Biochemist: The target is YigI, a bacterial medium/long-chain acyl-CoA thioesterase, and the site is a surface of strands with an adjoining loop.

The target sequence is: MSLTDDFKWVMNAPFLKLLGLEAVGVESGKVVSRLTVREDHHQQNGYVHAGVVGTMADHTAGAASATVMAEGFMPLTIEFKVNLLRPAVGRALVCEAKVLKAGKAVTVAESEVFAEDDNGEHKLVAKATVTLAVVPRR

The starting nanobody, numbered sequentially along its chain, is: QVQLQESGGGLVQAGGSLRLSCAASGYTSSIYNNGWYRQAPGKEREFVAAIYIDGGTSYADSVKGRFTISRDNAKNTVYLQMNSLKPEDTAVYYCAATDLFDSLKKYWGQGTQVTVSS

The predicted pose of the binder on its target:
Amino acid sequence: MSLTDDFKWVMNAPFLKLLGLEAVGVESGKVVSRLTVREDHHQQNGYVHAGVVGTMADHTAGAASATVMAEGFMPLTIEFKVNLLRPAVGRALVCEAKVLKAGKAVTVAESEVFAEDDNGEHKLVAKATVTLAVVPRR
Amino acid sequence: QVQLQESGGGLVQAGGSLRLSCAASGYTSSIYNNGWYRQAPGKEREFVAAIYIDGGTSYADSVKGRFTISRDNAKNTVYLQMNSLKPEDTAVYYCAATDLFDSLKKYWGQGTQVTVSS
């Protein structure tokens, strides 16, 4: 199965284009995504909005899950929980997702979101567990 | 596994120039950001310059306008052009790279000595 077509479809969602979220690394069971922080990503106190962080965590986990699903299947998120560990401040956010368990009906993945500072140093700002249904793609 | 090897260090007169190179080998597709750090005797290692995956760059205030970081992706090599060198630039210079799939993991070279004499 080609990872390219399924992966491109997952990463072409219009909402990701709105956020500026892009994949920067892909391997089986692992995806890294990145966005450059913009003013319209901020919440009222100048931190990146939790909705942006949550979308990164969820979608990147979905992309990672797609890399290990059999041809003809796609991930659909059932639930995810995000723990926000630090204020998200930096020039960019980077999300690393990995598959923890690829079951026949359900895949469980984990996402870690990091803030990248002006020196390129990373600090963990959020961690998520994402549960995804394995469903046929029409 | 990524390996980094610096080269180009040496002795140079104040006001002179030197170009450092950092060649990467191994699993170089796992490199995310590249950077240069330096450590003078008796001091902590300090940030010098970074080049990000998007091509953006950043510099420590002490080297802005004098140093330039660049990257040749075809050669898997990062450069630090150091101009208008001063005695306080004397240090061991280390190249560093961050891992794409493990943001807290860094790869370090062994370092190259730069000595600026007055």

Structural biologist: None of these binders has been made or assayed; all structures and binding effects are predictions. Each candidate modifies the template, meaning the best design so far.

Biochemist: How would D54V with F101K change engagement with the target?

Structural biologist: It greatly weakens predicted engagement. The binder's Asp54 forms salt bridges with target Arg34 and Arg91, while Phe101 in CDR3 covers target Gly25, Val26, Glu27, Lys30 and Val32. The candidate cannot be placed reliably; losing either the charge or the ring could be responsible.

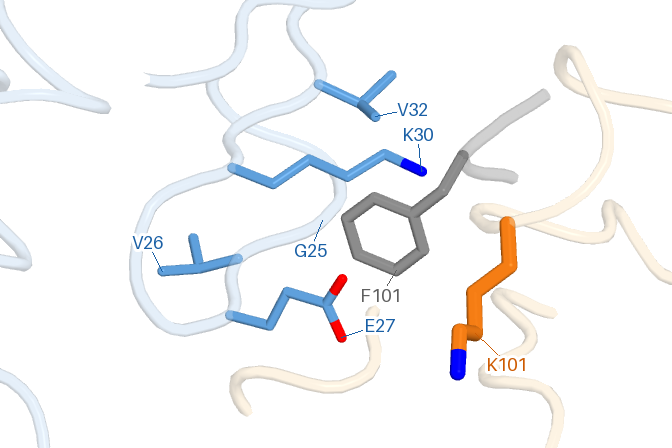
F101K is shown with the old side chain gray, the new one orange, and target Gly25, Val26, Glu27, Lys30 and Val32 blue. In every panel, a dashed line is a polar contact in that particular model; the text goes by what most predictions agree on, which may be fewer bonds.

Biochemist: Can you tell me whether I53L with S103D damages the interface?

Structural biologist: Yes, predicted binding suffers badly, and the pose becomes uncertain. The binder's Ile53 rests against target Arg34, and its Ser103 hydrogen-bonds to target Glu96 and His122. Aspartate might repel that glutamate, though its effect isn't isolated.

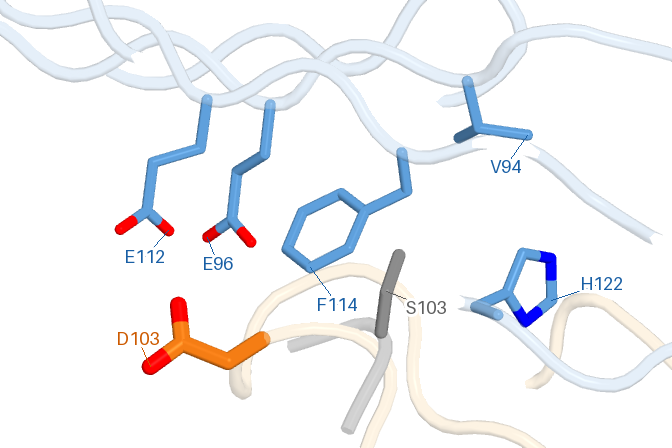
S103D is shown with target Glu96, Phe114 and His122.

Biochemist: How is binding affected by L100F with D102E?

Structural biologist: Very negatively, in the prediction. The binder's Leu100 sits against target Val24, Gly25 and Val32, while its Asp102 grazes target Glu96. Phenylalanine may be too bulky, but there is no dependable pose to confirm that.

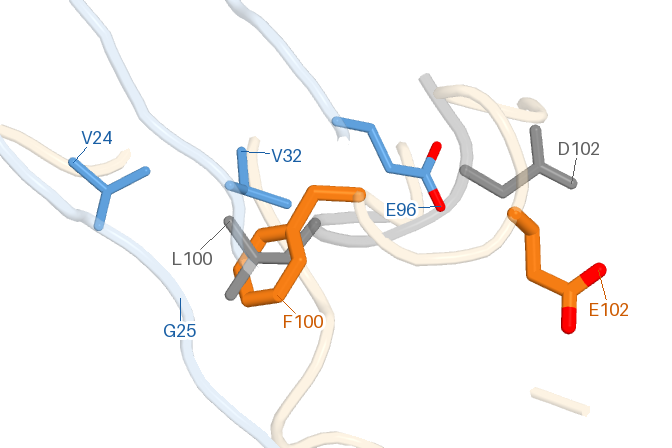
L100F and D102E are shown with target Val24, Gly25, Val32 and Glu96.

Biochemist: If the binder carried D54N and S103L, would binding get stronger?

Structural biologist: Yes, it is predicted to, and this becomes the template. Leu103 keeps a backbone hydrogen bond to target Glu96 and nestles against Val94, Phe114 and His122. The binder's Asn54 gives up both salt bridges, and its Asn33 loses a hydrogen bond to target Glu116. Hydrophobic packing may outweigh those losses, but neither substitution can be credited alone.

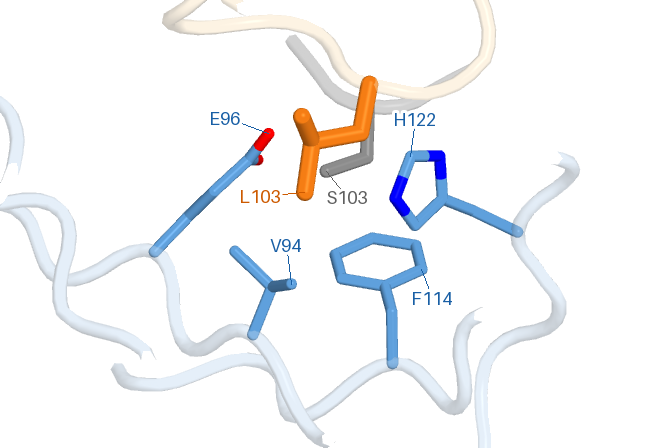
S103L is shown with target Val94, Glu96, Phe114 and His122.

Biochemist: Would you expect L100I to loosen the binder's hold?

Structural biologist: Yes, the modelled hold loosens sharply. Isoleucine keeps target Val32 and trades Gly25 for Val24. Branching nearer the backbone may fit poorly, although so small a shift hardly explains the drop.

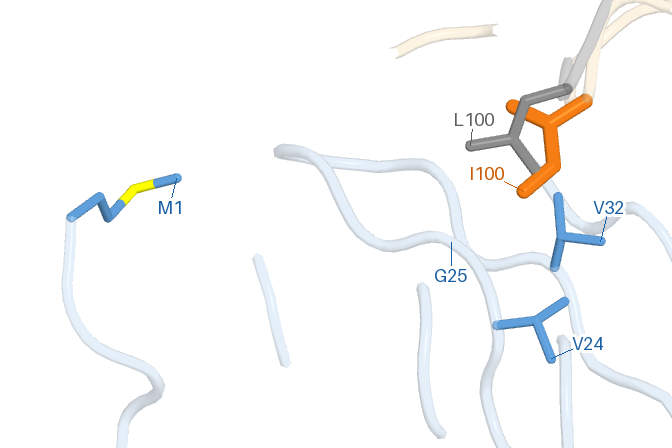
L100I is shown with target Val24, Gly25 and Val32.

Biochemist: Does S58N with L100I give better affinity than the template has?

Structural biologist: No, poorer predicted affinity. Asn58 retains serine's hydrogen bond to the backbone of target Asp118 and adds packing there. Ile100 again exchanges target Gly25 for Val24, and the binder's Tyr52 stops packing against target Glu116.

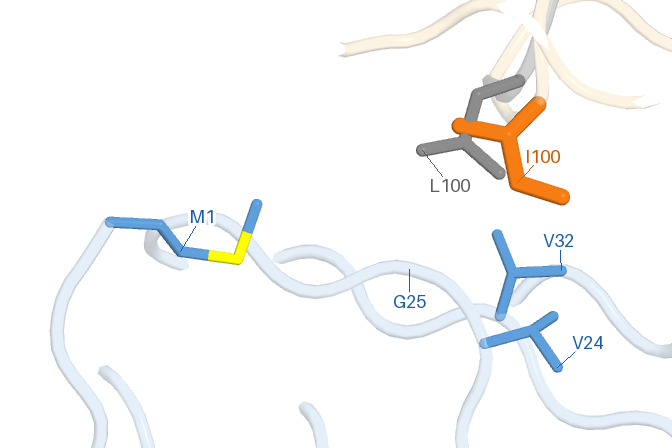
L100I is shown with target Met1, Val24, Gly25 and Val32.

Biochemist: How would L100Y change engagement?

Structural biologist: Computed engagement is much weaker, with no trustworthy placement. Leucine's spot against target Gly25 and Val32 may lack room for an aromatic ring, consistent with the phenylalanine candidate.

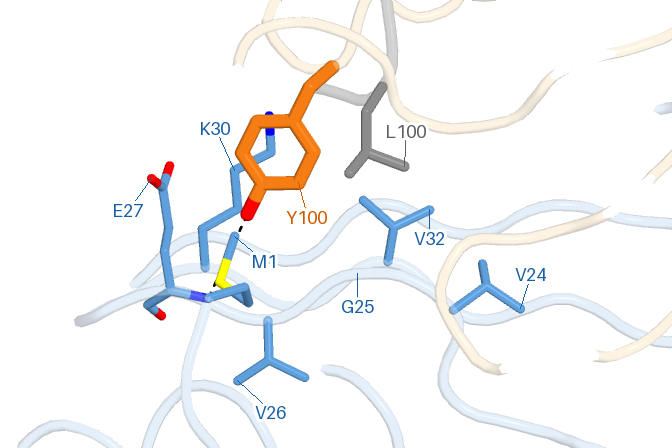
L100Y is shown with target Val24, Gly25, Glu27 and Val32.

Biochemist: Does I53V with L100I damage the interface?

Structural biologist: Yes, binding is expected to suffer severely. In this template, Ile53 leans on target Val24; the shorter valine only brushes target Arg34. Ile100 keeps just target Val32, so thinner packing at both positions is a plausible cause.

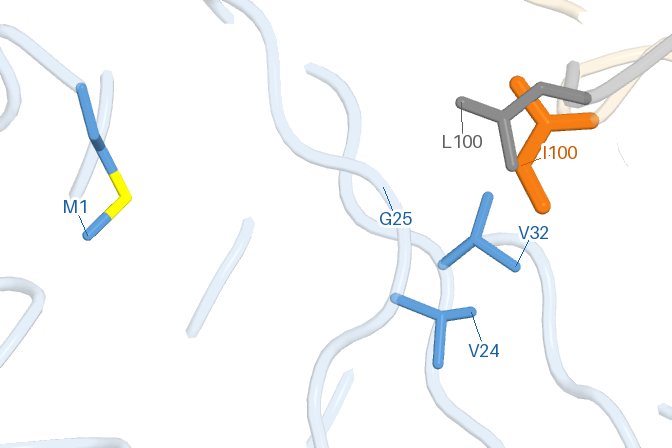
L100I is shown near target Val24, Gly25 and Val32.

Biochemist: How is binding affected by D102Y?

Structural biologist: Negatively, according to the prediction. Either residue hydrogen-bonds to target Glu96 through its backbone, so the contacts don't explain the decline.

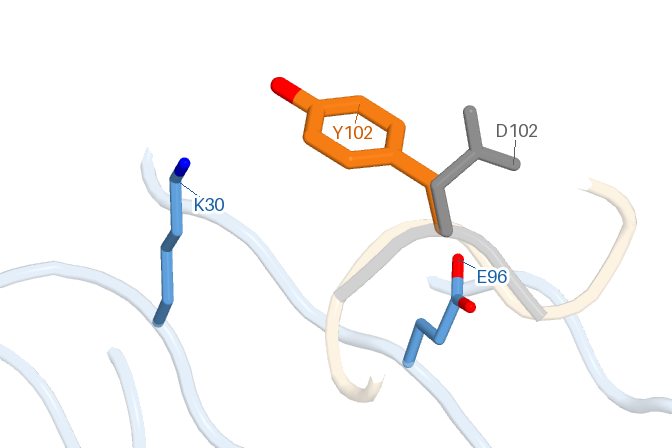
D102Y is shown with target Lys30 and Glu96.

Biochemist: With I53V and F101N, would binding get stronger?

Structural biologist: No, predicted binding weakens greatly instead, and no clear pose emerges. Valine shortens the side chain touching target Val24, while asparagine removes the ring lying across target Gly25, Glu27, Lys30 and Val32. Both may sacrifice buried surface.

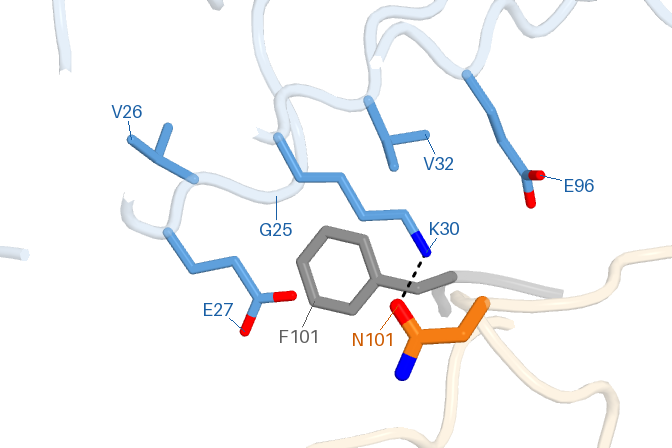
F101N is shown with target Gly25, Glu27, Lys30 and Val32.

Biochemist: Would you expect Y32R with I53N to loosen the hold?

Structural biologist: Yes, the modelled hold is far looser, and the pose unresolved. Tyr32 in CDR1 hydrogen-bonds to target Arg34 and Glu116 and also lies against Val94 and His122. Arginine could repel target Arg34, and Asn53 would offer target Val24 a polar partner in place of a hydrophobic one.

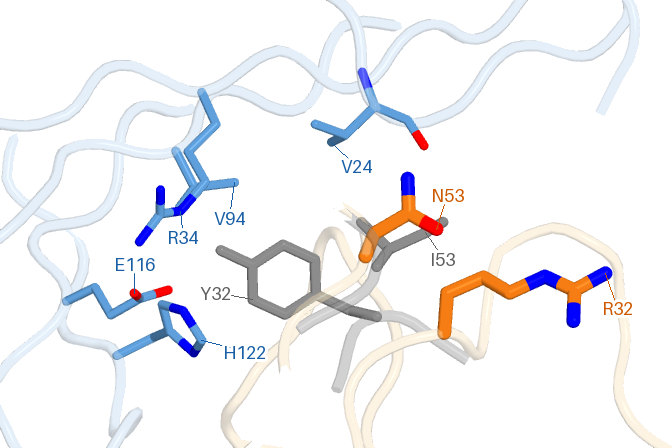
Y32R and I53N are laid onto the earlier design's pose, with target Val24, Arg34, Val94, Glu116 and His122.

Biochemist: Does S58K improve on the template's affinity?

Structural biologist: No, computed affinity is poorer. Lysine touches target Asp118 but lacks serine's hydrogen bond to its backbone, which may account for the loss.

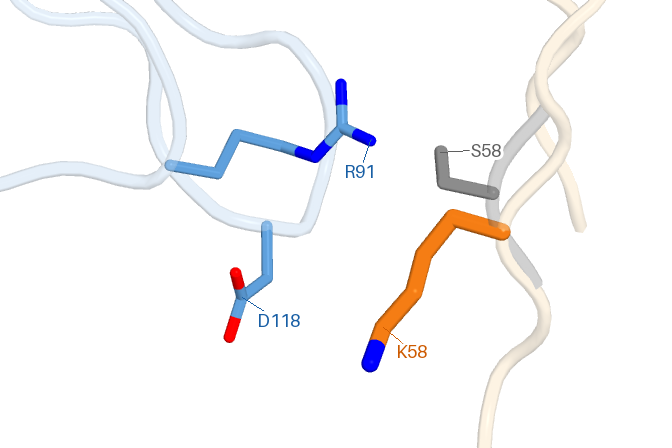
S58K is shown with target Arg91 and Asp118.

Biochemist: How would F101W with K106R change engagement?

Structural biologist: It strengthens predicted engagement, and both enter the template. Trp101 keeps phenylalanine's contacts, adds target Val26 and Val31, and hydrogen-bonds to Glu27; a broader ring with an NH donor plausibly suits these strands. At binder position 106, a salt bridge to target Glu121 gives way to a hydrogen bond with the backbone of Gly120. Either substitution could carry the gain.

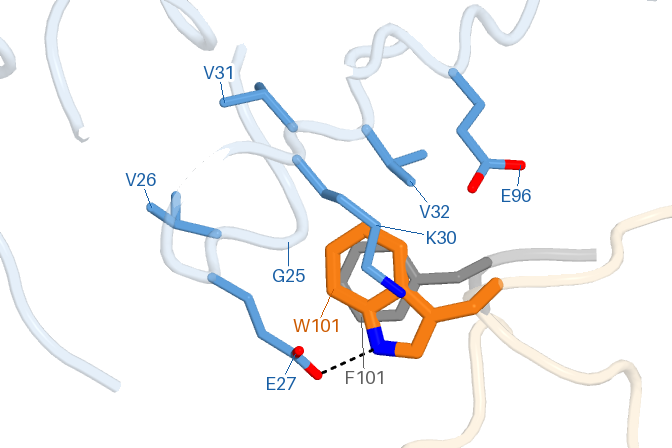
F101W is shown with target Gly25, Val26, Glu27, Lys30, Val31 and Val32.

Biochemist: Can you tell me whether W101F with L103P damages the interface?

Structural biologist: Yes, predicted binding suffers. Phenylalanine surrenders tryptophan's added contacts, while proline keeps target Phe114 and His122 but misses Val94. Both losses may contribute.

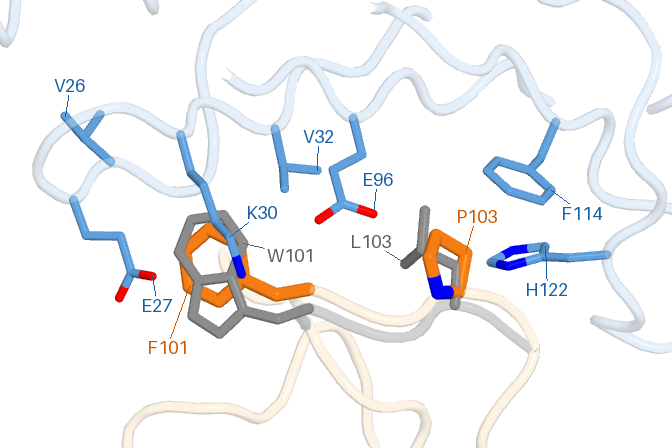
W101F and L103P are shown with target Val26, Glu27, Phe114 and His122.

Biochemist: How is binding affected by S58R?

Structural biologist: Positively, in the prediction, so it joins the template. Ser58 by now only skims target Arg91. Arginine packs against target Arg91 and Asp118 and hydrogen-bonds to the latter's backbone, a bond lysine lacked in the earlier template. That apparently outweighs the neighboring positive charge and some contacts lost by the binder's Phe47 and Tyr52.

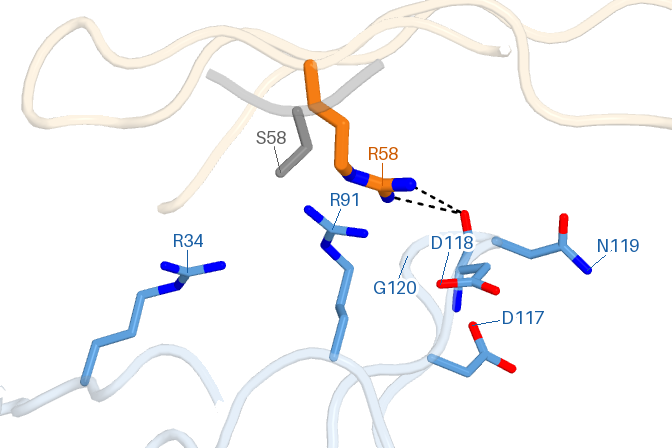
S58R is shown with target Arg91, Asp118 and Asn119.

Biochemist: Which design is best overall?

Structural biologist: The one carrying D54N, S58R, F101W, S103L and K106R, predicted to bind far better than the start, with a confidently modelled interface.

Its sequence is: QVQLQESGGGLVQAGGSLRLSCAASGYTSSIYNNGWYRQAPGKEREFVAAIYINGGTRYADSVKGRFTISRDNAKNTVYLQMNSLKPEDTAVYYCAATDLWDLLKRYWGQGTQVTVSS

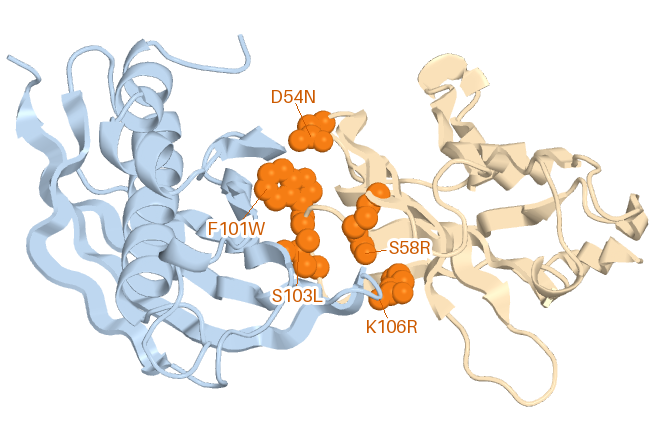
The final complex shows the target pale blue, the binder pale orange, and side chains differing from the start as orange spheres.

Biochemist: What does this target want from a binder?

Structural biologist: The predictions favor a hydrophobic CDR3: Leu100 against target Val32, a broad aromatic at 101 over the strands around target Glu27, and leucines at 103 and 104 against target Phe114 and His122. Around it, they favor keeping Tyr32 bonded to target Arg34 and Glu116, and Ile53 against target Val24, though neither is varied alone. Arginines at 58 and 106 supply hydrogen bonds to the target backbone from Asp118 to Gly120.

On the binder, they disfavor isoleucine or tyrosine at 100, tyrosine at 102 and lysine at 58. Phenylalanine at 100, lysine or asparagine at 101, and aspartate or proline at 103 also look worth avoiding, though that evidence comes only from paired substitutions.